# Sequence edits in a minibinder designed against a SiaC family protein

The target is a SiaC family regulatory phosphoprotein domain-containing protein from Cytophagales, possibly represented here by a single domain.

Target sequence: MMEELFVEETDTTPQVHFNPEEGSIEIKGISIPEDAEAFYNPILADLQAYIEDEPKAQTNVLFKLVYINTGTSAMVAKLIKIVEALEEKENCEINITWYYEEEDEDMKDLGDYFSSFTELVFDFIPMEEIE

Starting minibinder: SVVELTPEEEEALLRFALPQRERKLEQAEEFVKEGKFDEEIKRKIKRLIYEARKLPLSDPRVREIFAELDKLIDEFKLAVIAERKKEREEKKKQ

This is the structural model for those sequences.
């Protein structure tokens, strides 16, 4: 039985809200952990377990990142690789939404890069400010 | 149990990341001209980028360079974000 995961933001790590009953995971804020694996691996493990059990018909991944370091970039790549498995399951749909602040060309470019990293389709949503 | 990236996938991330770091250096150079960023930190960023450009992406030294670059560029990114928030707050007050 999967439980909801809520991780509060800090100065260097984002808020993470994984809701398996709704099929959603949201990652919001600044992500510059010194040890990205220590922060993200528990979250990735929970996501992997969700996918291997009975995932919802629709799974939504929401990236609301203000900026990220190289360690986080590797974790985002791993997360995308994990959720690609949903494409192989019958009656499972995966939506990835990349939010970015309109003035932040670098975050838009990063989202474009990750979308090219996979055949999954990204929705890109500009925002004035990610709070 | 957690998915690992292959060496080829890791090299691809570094290949994408290097031009992005070069763009950050250009932005940092402009901030230094405006007195908004520390020139010594910018010089360290520049030296690390140039060292990385001379190495094959498979070289373990490249990964060490990116770990060091991230620490320095994080200081710059936080300065940029703080500046943008100040500008947004001043506009809202007007």
């Amino acid at each position: 039985m999967m439980e909801e995961l809520f991780v509060e933001e800090t100065d260097t790590t984002p808020q993470v809200h994984f809701n398996p009953e709704e099929g959603s995971i949201e990652i919001k804020g600044i992500s510059i952990p010194e040890d990205a694996e220590a922060f993200y691996n528990p979250i990735l493990a929970d996501l992997q377990a969700y996918i291997e059990d009975e995932p919802k018909a629709q799974t939504n991944v929401l990236f609301k990142l203000v900026y990220i370091n190289t360690g986080t970039s590797a974790m985002v790549a791993k997360l995308i690789k994990i959720v690609e498995a949903l494409e192989e399951k019958e009656n499972c749909e995966i939506n990835i939404t990349w939010y970015y602040e309109e003035e932040d060309e670098d975050m838009k470019d990063l989202g474009d890069y990750f979308s090219s990293f996979t055949e999954l389709v990204f929705d890109f949503i500009p925002m004035e400010e990610i709070e | 149990s957690v998915v690992e990236l292959t060496p080829e996938e890791e090299e691809a991330l570094l290949r994408f990341a290097l031009p992005q770091r070069e763009r950050k250096l250009e932005q940092a150079e402009e901030f230094v001209k405006e007195g908004k960023f520390d020139e010594e930190i910018k010089r360290k960023i520049k030296r690390l980028i140039y060292e990385a450009r001379k190495l094959p992406l498979s070289d373990p030294r490249v990964r060490e360079i990116f770990a060091e670059l991230d620490k320095l560029i994080d200081e710059f990114k936080l300065a940029v974000i703080a500046e943008r928030k100040k500008e947004r707050e001043e506009k809202k007050k007007q």

All structures and binding effects described here are computational predictions, not experimental measurements.

## Step 1: D74E, K77Q and R88A

These edits to the binder's third helix leave predicted binding essentially unchanged. E74 still rests against target I32, and Q77 against target Y67. Alanine gives up the salt bridge from R88 to target E101 and the hydrogen bond to the E128 backbone, so these appear dispensable in this combination. The starting design remains the parent sequence.

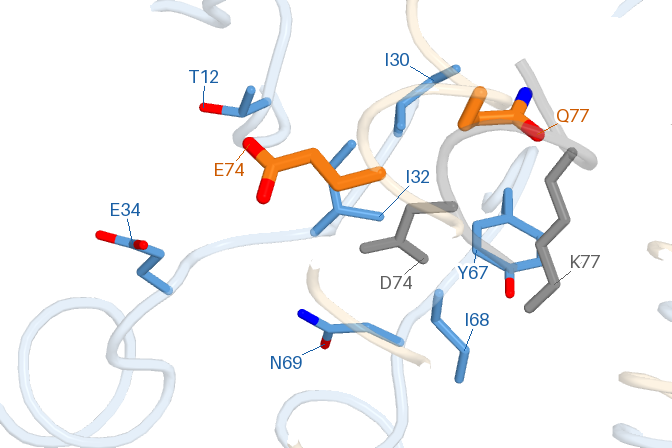
D74E and K77Q near target I32 and Y67, with old side chains in gray, new ones in orange and target residues in blue. Only one of the repeated predictions is pictured each time, with dashes for its possible hydrogen bonds; the text follows the consensus of the predictions, so the two can differ.

## Step 2: Q20R

Q20R, in the first helix, underperforms in silico and is discarded. The glutamine only grazes target D106 and L110. Arginine lies against L110 but forms no salt bridge with D106, so it may bring bulk and charge without a compensating partner.

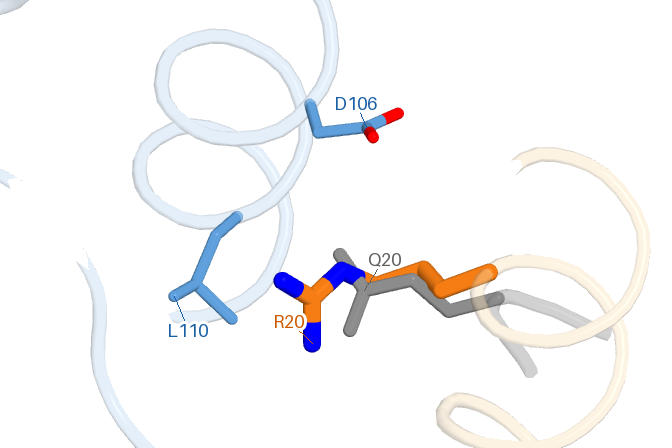
Q20R beside target D106 and L110.

## Step 3: L78K

With L78K in the third helix, predicted binding is sharply reduced, and the edit is dropped. The leucine sits at the margin of target I30 and I32, whereas the lysine variant cannot be placed reliably on the target. A charge is plausibly unwelcome beside these hydrophobic residues, though it could also disturb the binder's fold.

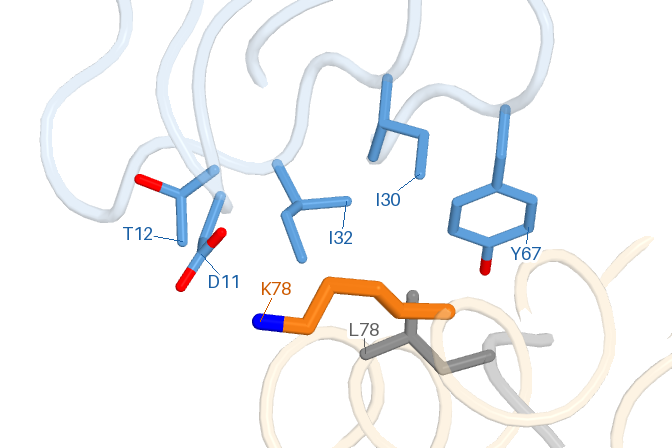
L78K near target I30 and I32.

## Step 4: L5W, F66W and K92P

The combination of L5W, F66W and K92P is inferior by the score and is not retained. In the N-terminal loop, L5 lies across target A74, A77 and K78. Tryptophan loses A77, and binder V2 and V3 lose contacts nearby, suggesting that the large ring fits poorly. In the third helix, W66 gains contact with target T70. Position 92 stays clear of the target, but proline could disrupt its helix.

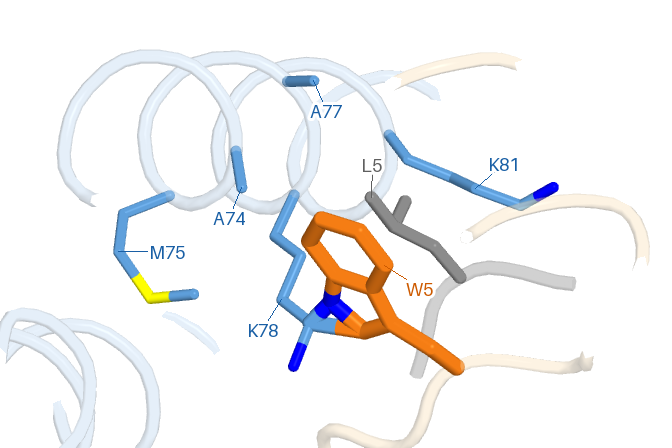
L5W against target A74, A77 and K78.

## Step 5: A12S

A12S greatly improves predicted binding and gives a new parent sequence. In the first helix, A12 hydrogen-bonds to target Y113 through its backbone; serine supplies a side-chain hydroxyl for that partner. Neighbouring binder L13 gains a backbone hydrogen bond to Y113 and contacts with target S73 and F114. The small polar group seems to seat this stretch of helix more closely.

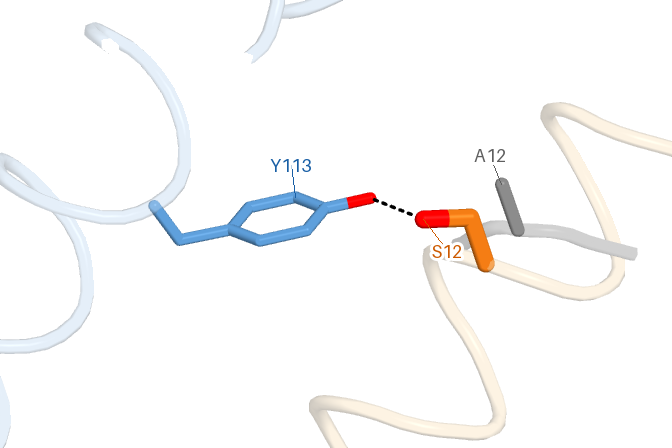
A12S beside target Y113.

## Step 6: D70L and R88Y

When D70L and R88Y enter the third helix, the modelled interface deteriorates severely, and both are rejected. In the parent sequence, D70 touches target N69 and hydrogen-bonds to the side chain and backbone of T70, while R88 pairs with target E129. The variant has no dependable bound arrangement. Since R88A was tolerated earlier, the likelier cause is leucine's inability to accept hydrogen bonds, although neither edit is tested alone.

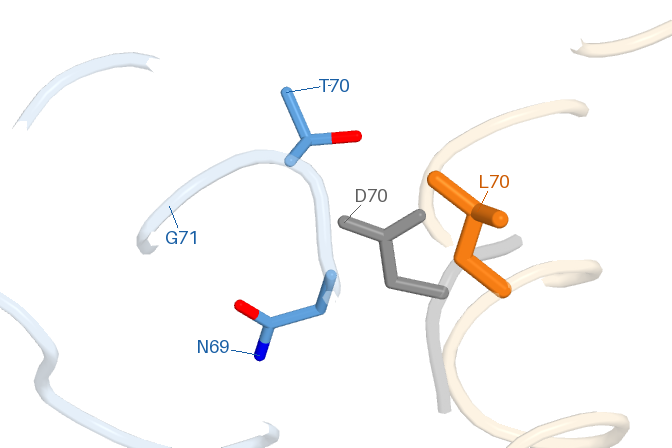
D70L near target N69, T70 and G71.

## Step 7: L13Y, R21N and R88H

Predicted binding is reduced by L13Y, R21N and R88H, so the parent sequence stands. Tyrosine gains a hydrogen bond to target S73 and contact with T70, but abandons the leucine's contacts with A74 and F114. N21, also in the first helix, loses the hydrogen bond to target T70, and H88 loses the salt bridge to E129. The new polar contact apparently cannot offset the combined losses.

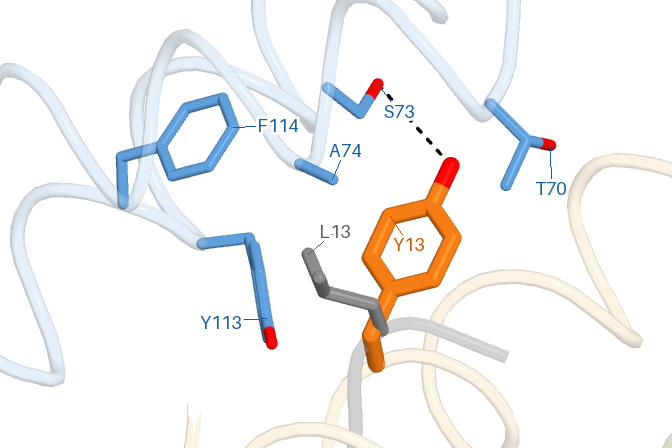
L13Y among target T70, S73, A74, Y113 and F114.

## Step 8: V2P, K77M and A79I

The design carrying V2P, K77M and A79I outperforms in silico and becomes the parent sequence. Methionine keeps the lysine's contact with target Y67, offering an uncharged, flexible chain well suited to an aromatic ring. Positions 2 and 79 have no stable target contact before or after. Further along the third helix, R84 and R88 gain salt bridges to target D104 and E103, respectively. The benefit cannot be assigned to one edit.

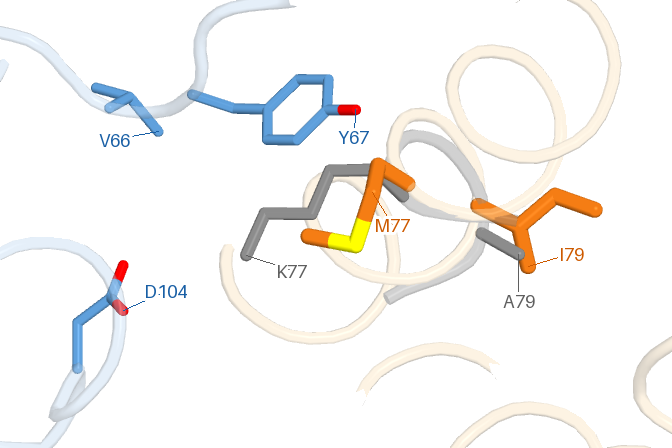
K77M and A79I, with target V66, Y67 and D104.

## Step 9: F16H, R53K and E83D

Together, F16H, R53K and E83D make no appreciable difference by the score and are not carried forward. In the first helix, F16 lies against target D109, L110 and Y113. Histidine preserves the ring contacts with L110 and Y113 and hydrogen-bonds to D109, perhaps an even trade. The conservative edits in the second and third helices make no lasting target contact.

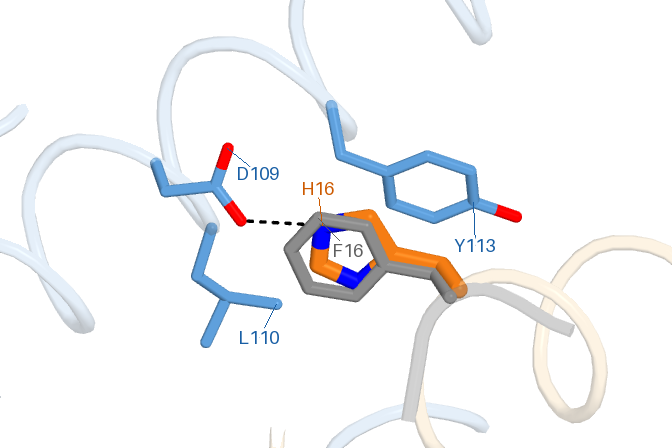
F16H beside target D109, L110 and Y113.

## Step 10: S12K and D74Q

The pair S12K and D74Q underperforms in silico and is set aside. Lysine stretches along target Y113 and F117, but its hydrogen bond to Y113 comes from the backbone, as with the original alanine. Q74 keeps contact with target I32 while losing the aspartate's hydrogen bond to Y67. Either lost side-chain bond could contribute.

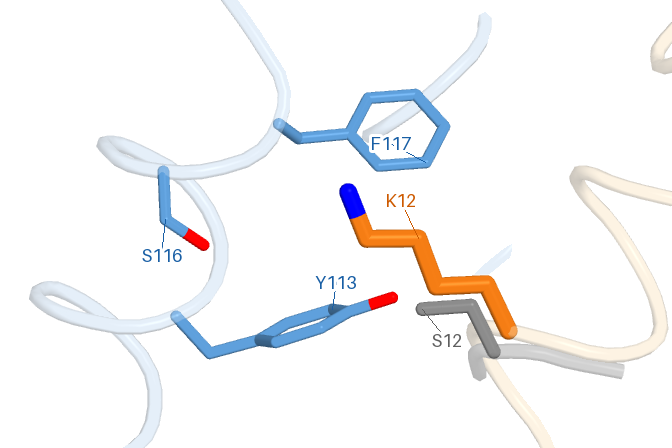
S12K near target Y113 and F117.

## Step 11: E9Q and F16I

E9Q and F16I, both in the first helix, cause a large reduction in predicted binding and are discarded. Neutralising E9 turns its salt bridge with target K81 into a hydrogen bond. Isoleucine retains target Y113 but loses D109 and L110, probably because it lacks a ring's reach. Distant salt bridges from binder R84 and R88 also disappear, so the damage may extend across the interface.

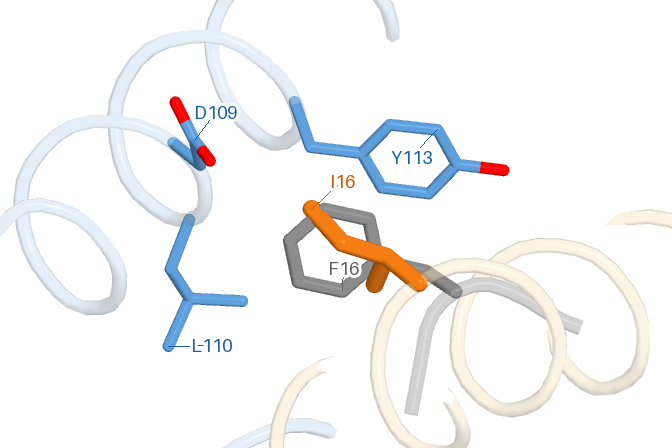
F16I beside target D109, L110 and Y113.

## Step 12: L5I, K24H and R88K

After L5I, K24H and R88K, predicted binding is about the same, and the parent sequence is kept. I5 only skims the target surface around A74, A77 and K78 that leucine covered. H24, in the first helix, replaces a salt bridge to target D106 with a hydrogen bond. K88 still pairs with target E101, though no longer with E103 or E129. These positions seem to tolerate modest changes.

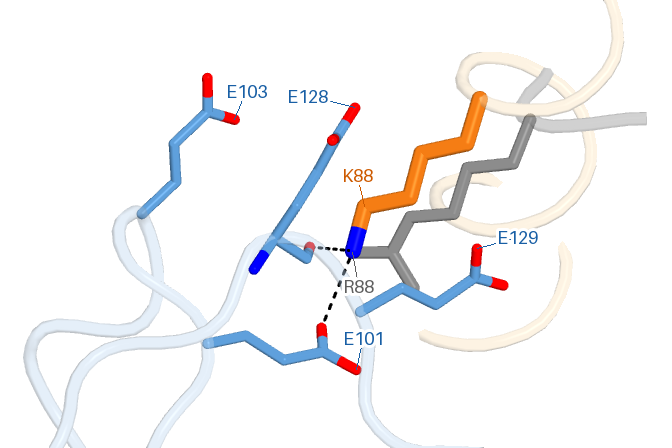
R88K among target E101, E103, E128 and E129.

## Step 13: L14Y, K24R and E68Q

The variant with L14Y, K24R and E68Q performs comparably in silico and is not adopted. Tyrosine in the first helix settles against target T70, which leucine scarcely reached. R24 preserves the salt bridge to target D106, and position 68 remains out of contact. Binder D70 gains contacts, but R23 loses its pairing with target D109, so gains and losses may cancel.

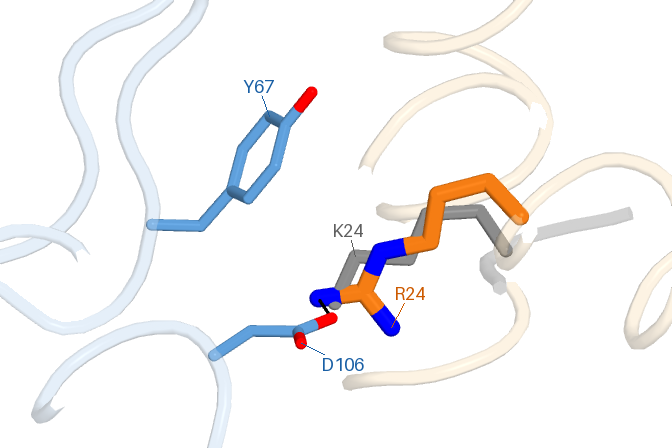
K24R near target Y67 and D106.

## Step 14: F16H and R21F

With F16H and R21F, the modelled interface improves, and both edits pass into the parent sequence. H16 again hydrogen-bonds to target D109 while touching L110 and Y113. F21 exchanges the arginine's hydrogen bond to target T70 for nonpolar contact, which suits threonine's methyl group. At the binder's N-terminus, S1 now bonds to target K78, and P2 meets L44 and A45. The neutral result with F16H in step 9 points towards R21F or the pairing, without isolating either.

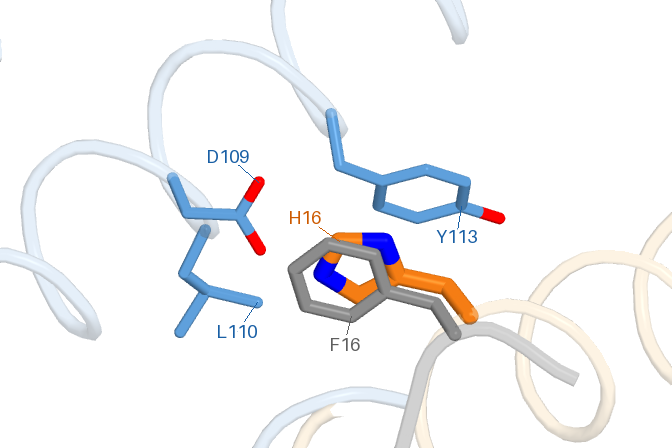
F16H with target D109, L110 and Y113.

## Step 15: F66L, L78F and R88L

The third-helix edits F66L, L78F and R88L are far inferior by the score, and none is kept. L66 loses a marginal contact with target T70. F78 touches target I32 as leucine did, but binder D70 and D74 lose hydrogen bonds to target G71 and N69, perhaps through crowding. L88 still touches target E129 but cannot form salt bridges with it, E101 or E103.

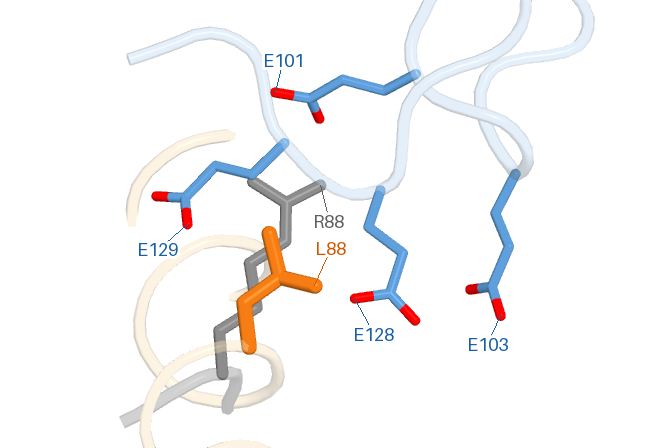
R88L among target E101, E103, E128 and E129.

## Step 16: R23F, D74N and R88H

Predicted binding falls steeply with R23F, D74N and R88H, leaving the parent sequence in place. In the first helix, F23 rests against target D106 but forfeits salt bridges to it and D109. N74 bonds to the target's I32 backbone instead of Y67 and N69, and H88 hardly reaches target E129. Stripping positive charge from both 23 and 88 probably suits these acidic surfaces poorly, though D74N may share responsibility.

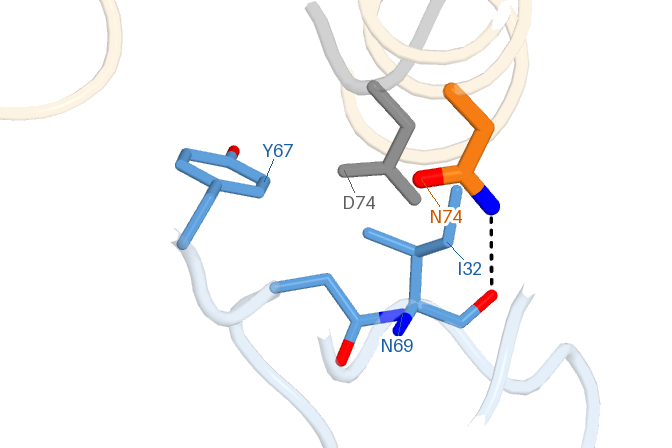
D74N near target I32, Y67 and N69.

## Step 17: L13F and H16V

The modelled interface deteriorates with L13F and H16V, which are rejected. F13 contacts target T70 and S73 but gives up the leucine's nonpolar contacts with A74, A77 and Y113. V16 keeps only target Y113, losing L110 and the hydrogen bond to D109. Both changes echo earlier steps, suggesting that a ring fits position 16 better than position 13.

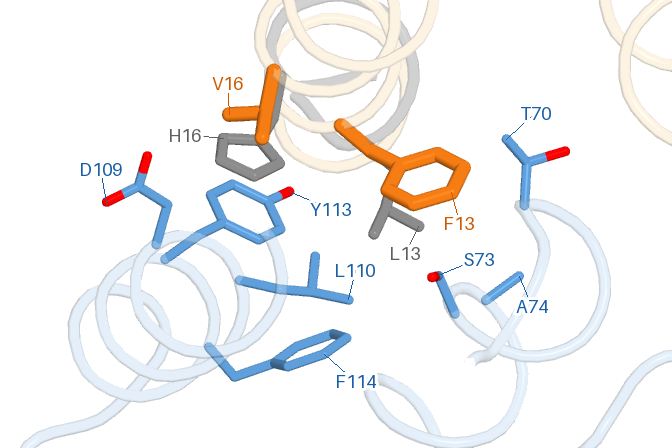
L13F and H16V near target S73, A74, D109, L110 and Y113.

## Step 18: S1G and Q20M

S1G and Q20M leave predicted binding little changed and are not taken up. Glycine loses the serine's hydrogen bond to target K78, and binder P2 slips from target L44, A45 and Q48. Methionine loses the glutamine's bonds to target D109 and the D106 backbone. These contacts appear to contribute little.

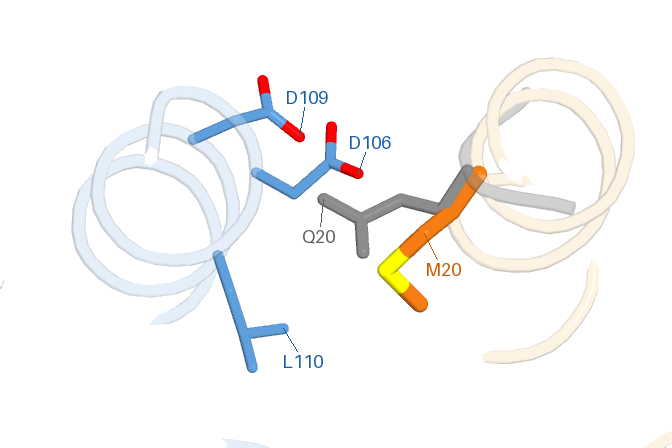
Q20M near target D106, D109 and L110.

## Step 19: Q20Y and R23H

By the score, Q20Y with R23H is level with the parent sequence, which is retained. Y20 trades hydrogen bonds to target D106 and D109 for contact with T70. H23 replaces the arginine's salt bridges with a hydrogen bond to D106, and binder Q27 also bonds to that aspartate. A neutral polar partner may therefore suffice here.

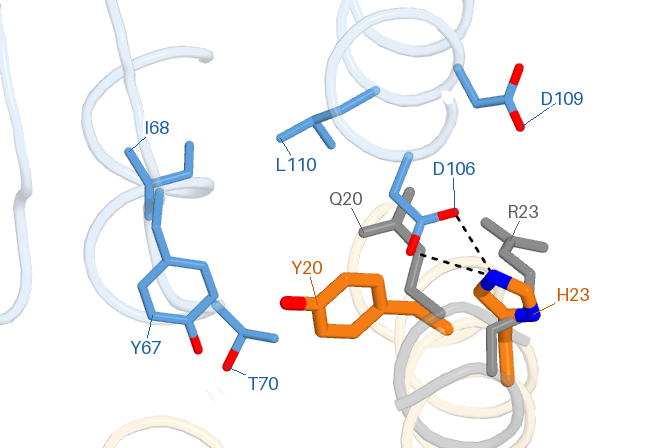
Q20Y and R23H near target T70, D106 and D109.

## What the target wants from a binder

The best design comes from step 14 and carries V2P, A12S, F16H, R21F, K77M and A79I. Its predicted binding is greatly improved over the start, and its interface is modelled with confidence.

Final sequence: SPVELTPEEEESLLRHALPQFERKLEQAEEFVKEGKFDEEIKRKIKRLIYEARKLPLSDPRVREIFAELDKLIDEFMLIVIAERKKEREEKKKQ

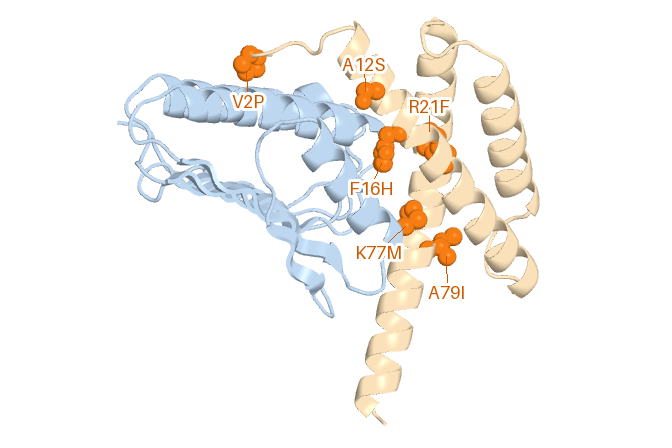
The final complex, with the target in pale blue, the binder in pale orange and side chains that differ from the start as orange spheres.

In the binder's first helix, the predictions most clearly favor serine at 12, hydrogen-bonded to target Y113. Around it, they favor leucine at 13 against target A74 and A77, phenylalanine or histidine at 16 over L110 and Y113, and glutamate at 9 opposite K81. Phenylalanine at 21 suits target T70, while positions 23 and 24 accept basic or hydrogen-bonding partners for D106. In the N-terminal loop, leucine or isoleucine serves at 5.

In the third helix, the predictions favor aspartate at 70 for target T70, an acid at 74 near Y67 and N69, methionine at 77 against Y67, and leucine at 78 beside I32. Binder R84 and R88 complement the acidic patch of target E101, E103, D104 and E129, although arginine at 88 is not indispensable.

The predictions argue most directly against lysine at 78 and arginine at 20. Large rings at 5, 13 or 78, branched aliphatic residues at 16, and loss of the acids at 9, 70 or 74 also appear unfavorable, but that evidence comes only from combined edits.